Designing a nanobody against an Owenweeksia hongkongensis protein

The target is a protein from Owenweeksia hongkongensis annotated as phosphoribosylpyrophosphate synthetase, and the sequence used here may be one domain of it. The binding site combines acidic loops, neighbouring strands and a helix near the C-terminus.

Target sequence: MDNQYGTLSEATNALQKKGYELDFTFKPEAIVCKAINKTYEPEDFHIDEFHRFEGMSNPDDMSVVYAVTTIDGNKGMLIDAYGAYSSLSQKMAQKIRMH

Starting nanobody: QVQLQESGGGLVQPGGSLRLSCTASESISSNGAMGWYRQISGKERELVARIYFVDDSTDYSDSVKGRFTITRDNTKNTVYLQMNSLKRGDTAVYYCNAKWIRGTKIESIWGQGTQVTVSS

Co-folded model of the target and the binder:
């Protein structure tokens, strides 16, 4: 999906309106949603769309929001800012990488 | 409790096709997923294709996109992997996996594996 939003906040607001209301956080081998106390391994979710926002100078300024649906139907957002990728296991990195 | 039975592996020439089947002994919850993994000799098991039952979304590894298709038949508790345009690099043992929700825990089981050999 082409990135049609000017800012990360605009993208997250739009995704919330589409039903992606939960907040997921990266762990090296999983994603976690604290609000529902659940942990999902790479095989337990899929990425529906993503929106990338680049800084002016280098990859350290890049932000990406991922729209996620879990194996049990929970929908939420997963935001990668400032190097979350560098802490991920190989399996998680493969799951998150689109290319 | 739940058991998975794979079938459909075999020997095929490069460019050929095979269809793998994986049948679960019981119905898998709609809060579940089934998929295919493969182990190429000397390497770790890797995802090939996976289908999520909540919305029928599918995942494919980059190495098989456009060549392999995963589908399911709910009435037979079966998922299929249609493997087209096979390459020597697809030679592997293919394993079926099923995951599903039980209470607060996600359960996982594996099949015994079926050999696919691509050779001229």
């Amino acid at each position: 999906m082409d990135n049609q939003y000017g800012t990360l906040s605009e993208a997250t607001n739009a995704l919330q309106k589409k039903g992606y209301e939960l907040d997921f956080t990266f762990k090296p081998e999983a994603i976690v949603c604290k609000a529902i106390n659940k942990t999902y391994e790479p095989e337990d979710f899929h990425i529906d769309e993503f929106h990338r926002f680049e800084g002016m100078s280098n990859p350290d300024d890049m932000s990406v929001v991922y729209a996620v649906t879990t194996i049990d139907g929970n929908k939420g957002m997963l935001i990668d800012a400032y190097g979350a990728y560098s802490s991920l296991s190989q399996k998680m990195a493969q799951k998150i990488r689109m290319h | 409790q739940v058991q998975l039975q794979e079938s459909g592996g075999g020997l095929v020439q490069p460019g050929g096709s095979l269809r793998l089947s994986c049948t679960a002994s019981e119905s898998i919850s709609s809060n579940g997923a089934m998929g295919w993994y493969r182990q190429i000799s000397g390497k770790e098991r890797e995802l090939v294709a996976r289908i999520y039952f909540v919305d029928d979304s599918t995942d494919y590894s980059d190495s098989v996109k456009g060549r392999f298709t995963i589908t399911r038949d709910n009435t037979k508790n079966t998922v299929y992997l249609q493997m087209n345009s096979l390459k020597r690099g697809d030679t592997a043992v293919y394993y079926c996996n099923a995951k599903w929700i039980r209470g607060t825990k996600i359960e996982s089981i594996w099949g015994q594996g079926t050999q696919v050999t691509v050779s001229s």

All structures and binding outcomes here come from computation, and none has been measured. Numbering runs sequentially along each chain, without an antibody scheme, and residues belong to the nanobody unless marked as the target's. Each variant is built on and compared with the template, the best design so far.

1. Q: In the computational model, does N31D/Y52W tighten or loosen the complex? A: It loosens it greatly, and the starting design remains the template. In CDR2, Tyr52 hydrogen-bonds to target Lys95 and the backbone of target Glu43 and Phe45, while Asn31 in CDR1 rests against target Asp72. The variant has no reliable pose. Tryptophan's bulk and missing hydroxyl may be responsible, as may placing one aspartate beside another.

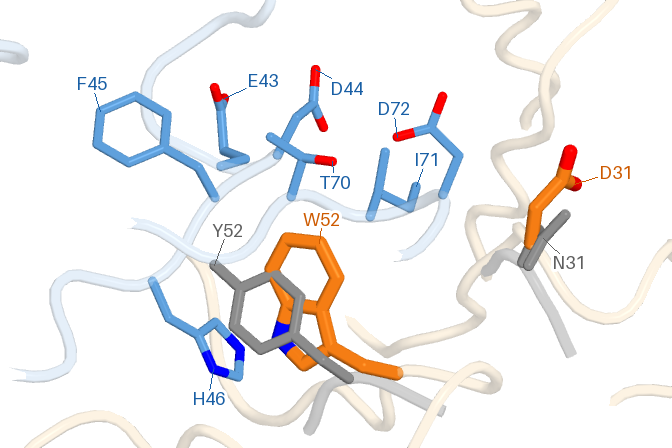
Y52W and N31D near target Glu43, Phe45 and Asp72, with old side chains gray, new ones orange and target residues blue. In every panel, a dashed line is a polar contact in that particular model; the description keeps to bonds found in a majority of the models.

2. Q: Is G32A/S57G predicted to strengthen or weaken the complex? A: It strengthens it, and becomes the template. Position 32 in CDR1 only grazes target Ile71 before and after, while position 57 in CDR2 gives up most of its contact with target His46. These contacts do not explain the gain, though both changes could alter loop flexibility.

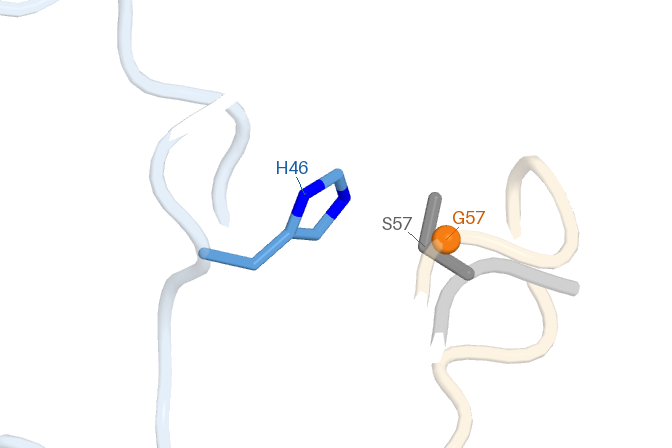
S57G beside target His46.

3. Q: Does predicted binding survive R50H/K99I intact? A: No, it weakens sharply. Lys99 in CDR3 forms salt bridges with target Glu41, Glu43 and Asp44, and Arg50 in CDR2 hydrogen-bonds to the backbone of target Glu43. The variant cannot be placed with confidence, plausibly because it removes two positive charges facing an acidic loop.

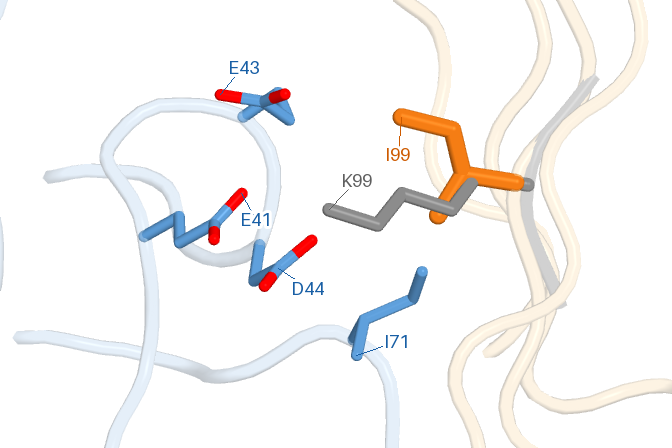
K99I overlaid on the template's pose, near target Glu41, Glu43 and Asp44.

4. Q: Is A32T/D55S a stronger predicted binder than the template? A: No, about equivalent, so it is not kept. Asp55 in CDR2 hydrogen-bonds to target His46 but sits near the like charge of target Asp48. Serine loses both the bond and the repulsion, which may cancel out, and only brushes target Thr69. Thr32 still grazes target Ile71.

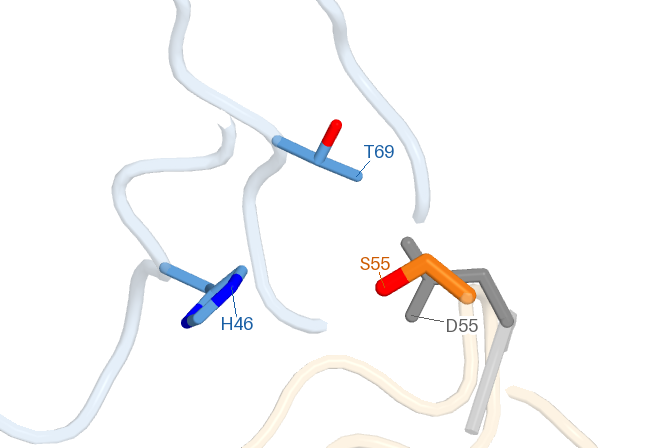
D55S near target His46 and Thr69.

5. Q: Does Y52W/K99N tighten or loosen the modelled complex? A: It loosens it greatly, leaving no dependable pose. Tryptophan replaces the tyrosine fitted against target Glu43 through His46, and neutral asparagine cannot reproduce the salt bridges of Lys99. Either change could account for the loss.

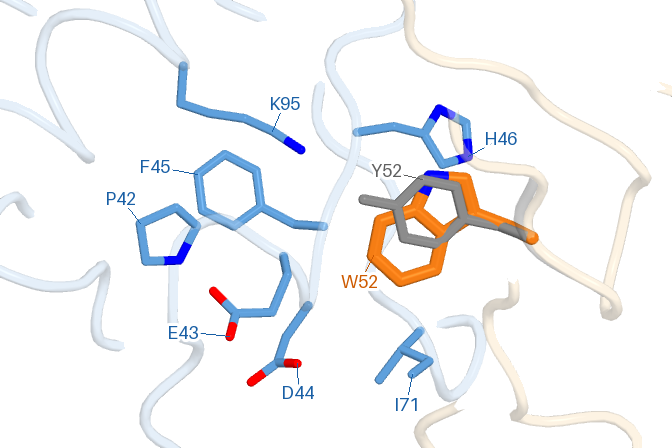
Y52W overlaid on the template's pose, near target Glu43, Phe45, His46 and Lys95.

6. Q: Does G57F/D59H strengthen or weaken the computed complex? A: Neither, and the template stays. Phe57 lies against target His46, which glycine hardly reaches, while His59 in CDR2 loses the salt bridge that Asp59 makes with target Lys95. New packing, including Ile106 against target Asp44, may offset the lost charge pair.

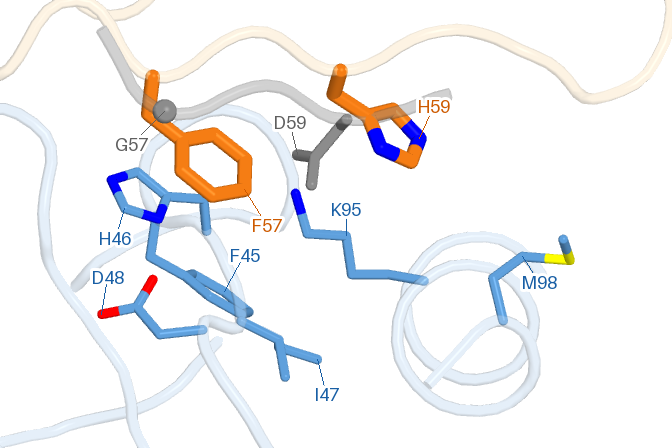
D59H and G57F near target His46, Lys95 and Met98.

7. Q: Is binding expected to survive V54A/I106L intact? A: No, it weakens severely, with no convincing pose. Val54 in CDR2 sits against target Gly73, and alanine may be too short to cover that patch. Ile106 in CDR3 has no consistent target contact in the template, but it could help shape its loop, so the cause is unresolved.

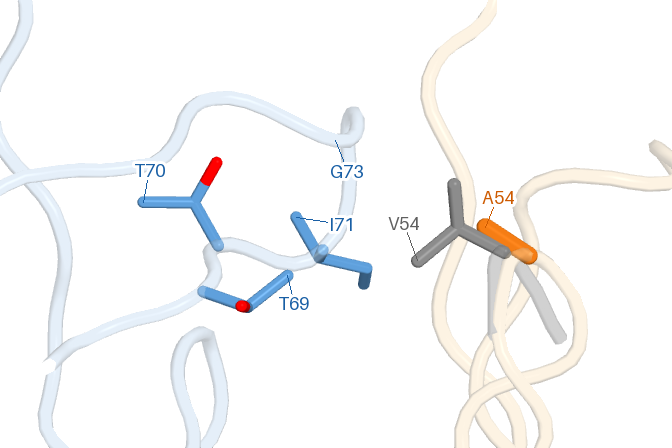
V54A overlaid on the template's pose, near target Ile71 and Gly73.

8. Q: Is A32V/D59L predicted to bind more strongly than the template? A: No, much more weakly. Leu59 trades the salt bridge for packing against target Lys95 and Met98, and framework Lys65 loses its hydrogen bond to the target backbone. Val32 still only skims target Ile71. Variant 6 loses the same two bonds at no net cost, so their loss alone does not explain this result.

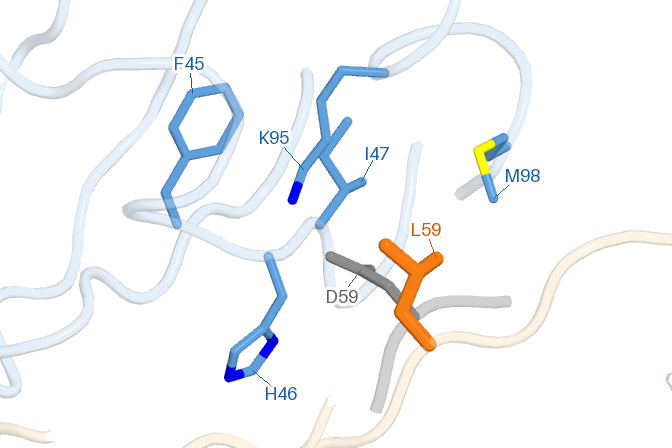
D59L near target Lys95 and Met98.

9. Q: In the model, does A32G/K99R tighten or loosen the complex? A: Neither; it is essentially unchanged, and the template stays. Arg99 keeps the salt bridges to target Glu41 and Asp44, and touches target Glu43 without bridging to it. Gly32, like alanine, scarcely meets target Ile71. Retaining the positive charge probably makes the arginine tolerable here.

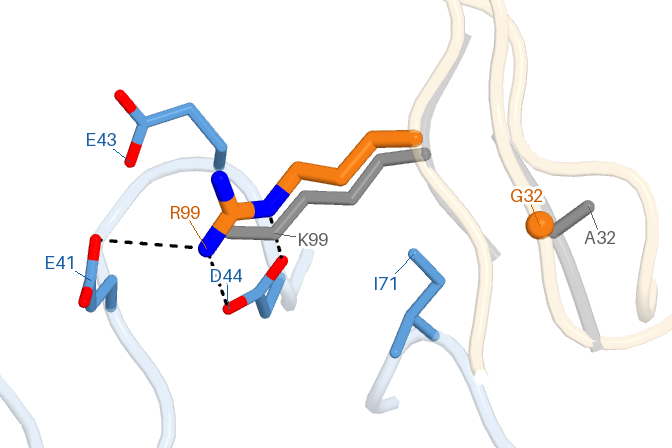
K99R and A32G near target Glu41, Glu43, Asp44 and Ile71.

10. Q: Does R50S/Y52D strengthen or weaken the predicted complex? A: It weakens it greatly, and no trustworthy pose emerges. Arg50 and Tyr52 both hydrogen-bond to the backbone of target Glu43. Their replacements are probably too short to reach it, and the shift toward negative charge is likely to suit the acidic loop poorly.

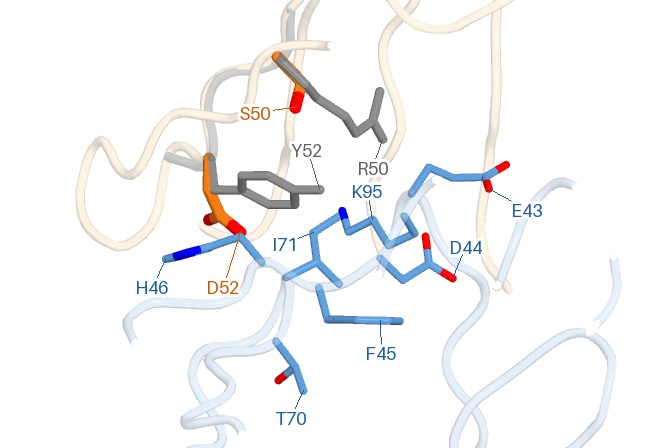
Y52D and R50S overlaid on the template's pose, near target Glu43, Asp44 and Phe45.

11. Q: Does modelled binding survive D55N/S108N intact? A: Yes, and it improves, making this the template. Asn55 gives up the hydrogen bond to target His46 and forms one with target Asp48. An amide is about the size of a carboxylate but can donate hydrogen bonds, so a likely repulsion becomes an attraction. Position 108 in CDR3 has no stable target contact either way, although an indirect contribution remains possible.

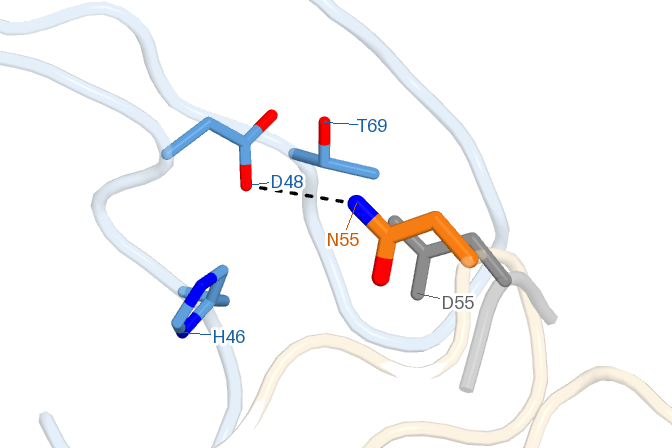
D55N near target His46, Asp48 and Thr69.

12. Q: Is R50Y/T58V a stronger computed binder than the template? A: No, weaker. Tyr50 leans on target Glu43 without arginine's backbone hydrogen bond, and Lys99 loses its salt bridge to that same glutamate. Position 58 in CDR2 barely reaches target His46 in either form. New contacts elsewhere, including a hydrogen bond from Tyr37 to target Glu43, apparently fail to compensate.

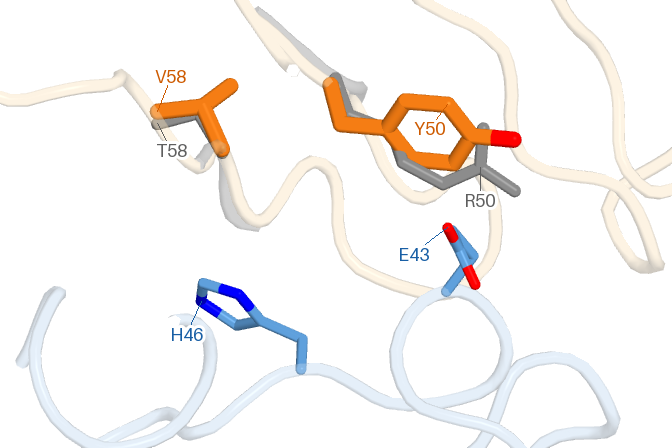
R50Y and T58V near target Glu43 and His46.

13. Q: Does N55D/K99R tighten or loosen the modelled complex? A: It loosens it greatly. Asp55 again brings a negative charge close to target Asp48, and Arg99 bridges to target Glu41 and Asp44 but not Glu43. Because variant 9 tolerates arginine, the aspartate is the likelier cause, though the two may act together.

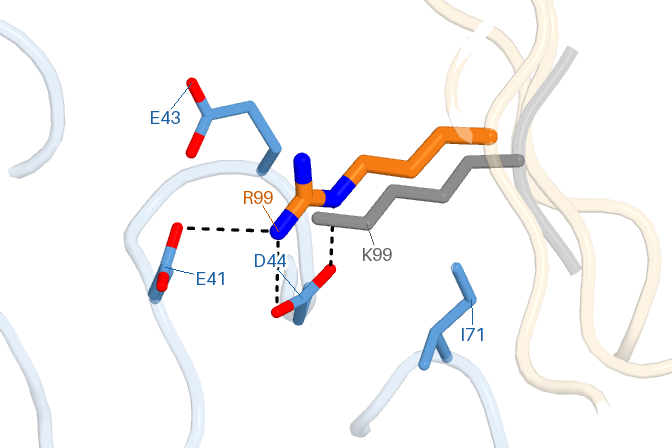
K99R near target Glu41, Glu43 and Asp44.

14. Q: Is N31D/Y52M expected to strengthen or weaken the complex? A: It weakens it greatly. Met52 nestles against target Asp44, Phae45, His46, Thr70 and Ile71, but makes none of tyrosine's hydrogen bonds. This suggests that packing alone is insufficient, although Asp31, still against target Asp72, may add repulsion.

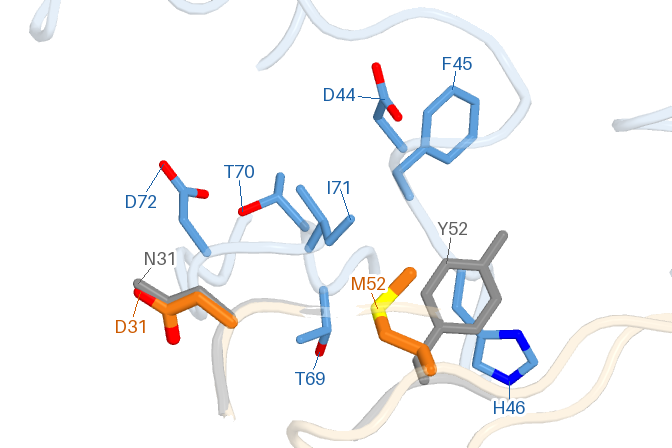
Y52M and N31D near target Phae45, His46, Ile71 and Asp72.

15. Q: Does predicted binding survive N55D/G57S intact? A: No, it falls steeply, and the pose becomes uncertain. Both positions return to their starting residues: an acid replaces the amide bonded to target Asp48, and a side chain reappears beside target His46. The loss fits the gains in variants 2 and 11, without separating the two positions.

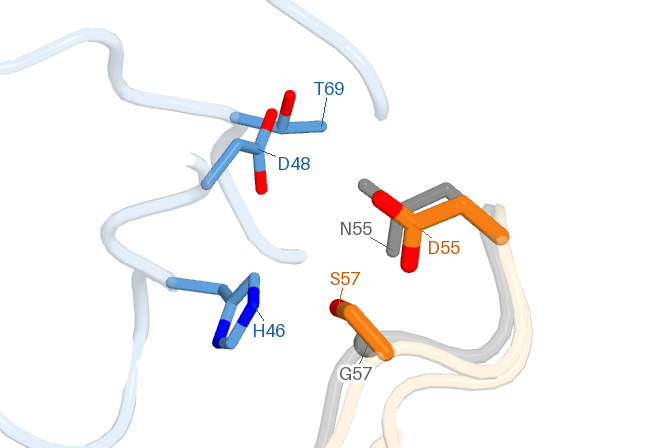
N55D and G57S overlaid on the template's pose, near target His46 and Asp48.

16. Q: Is R50N/K99D a stronger predicted binder than the template? A: No, far weaker, with no reliable pose. The changes remove the arginine bonded to the target backbone and reverse the charge facing target Glu41, Glu43 and Asp44. Electrostatic repulsion is a likely reason.

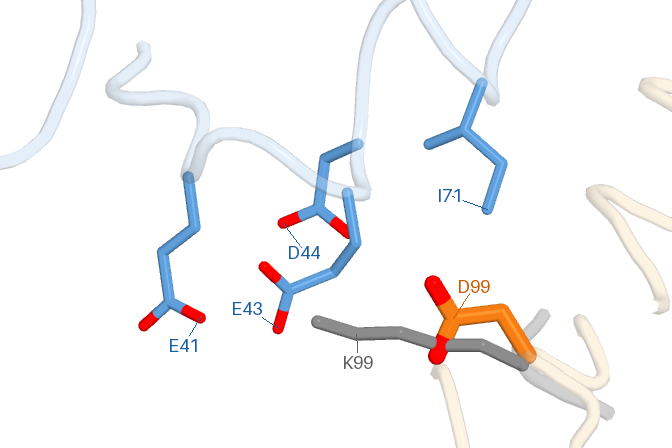
K99D overlaid on the template's pose, near target Glu41, Glu43 and Asp44.

The best design is variant 11, which carries G32A/D55N/S57G/S108N. It has a confidently modelled interface and is predicted to bind far better than the starting nanobody.

Final sequence: QVQLQESGGGLVQPGGSLRLSCTASESISSNAAMGWYRQISGKERELVARIYFVNDGTDYSDSVKGRFTITRDNTKNTVYLQMNSLKRGDTAVYYCNAKWIRGTKIENIWGQGTQVTVSS

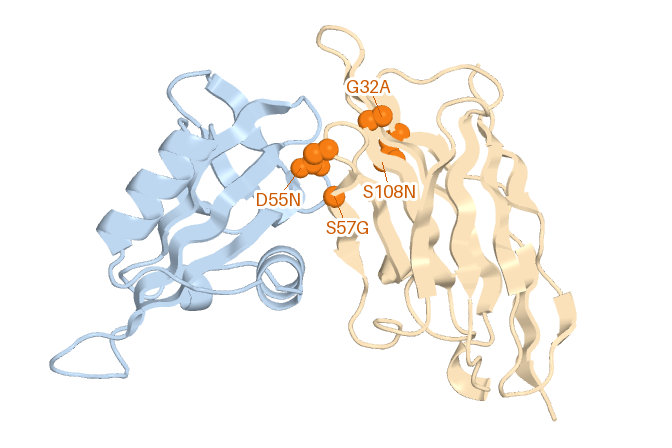
The final complex, with the target pale blue, the nanobody pale orange and side chains that differ from the start as orange spheres.

The predictions favor a binder that meets this acidic site with positive charges and hydrogen-bond donors. Position 99 suits lysine, which bridges to target Glu41, Glu43 and Asp44, with arginine tolerated in one setting. Arg50 and Tyr52 bond to the target backbone, and the tyrosine ring supplies packing as well. Position 55 suits a neutral amide facing target Asp48.

Around this core, the favored design rests Asn31, Ala33, Val54 and Ile101 against target Ile71 through Gly73. Asp59 pairs with target Lys95, while framework Leu47 and Lys65 hold target Met98. Alanine at 32 and glycine at 57 are favored together, for reasons the contacts leave open.

The predictions argue against adding acids beside the target's carboxylates, removing the positive charge at 50 or 99, replacing Tyr52 and, more tentatively, shortening Val54. Every variant combines two changes, so each preference for a single position remains an inference.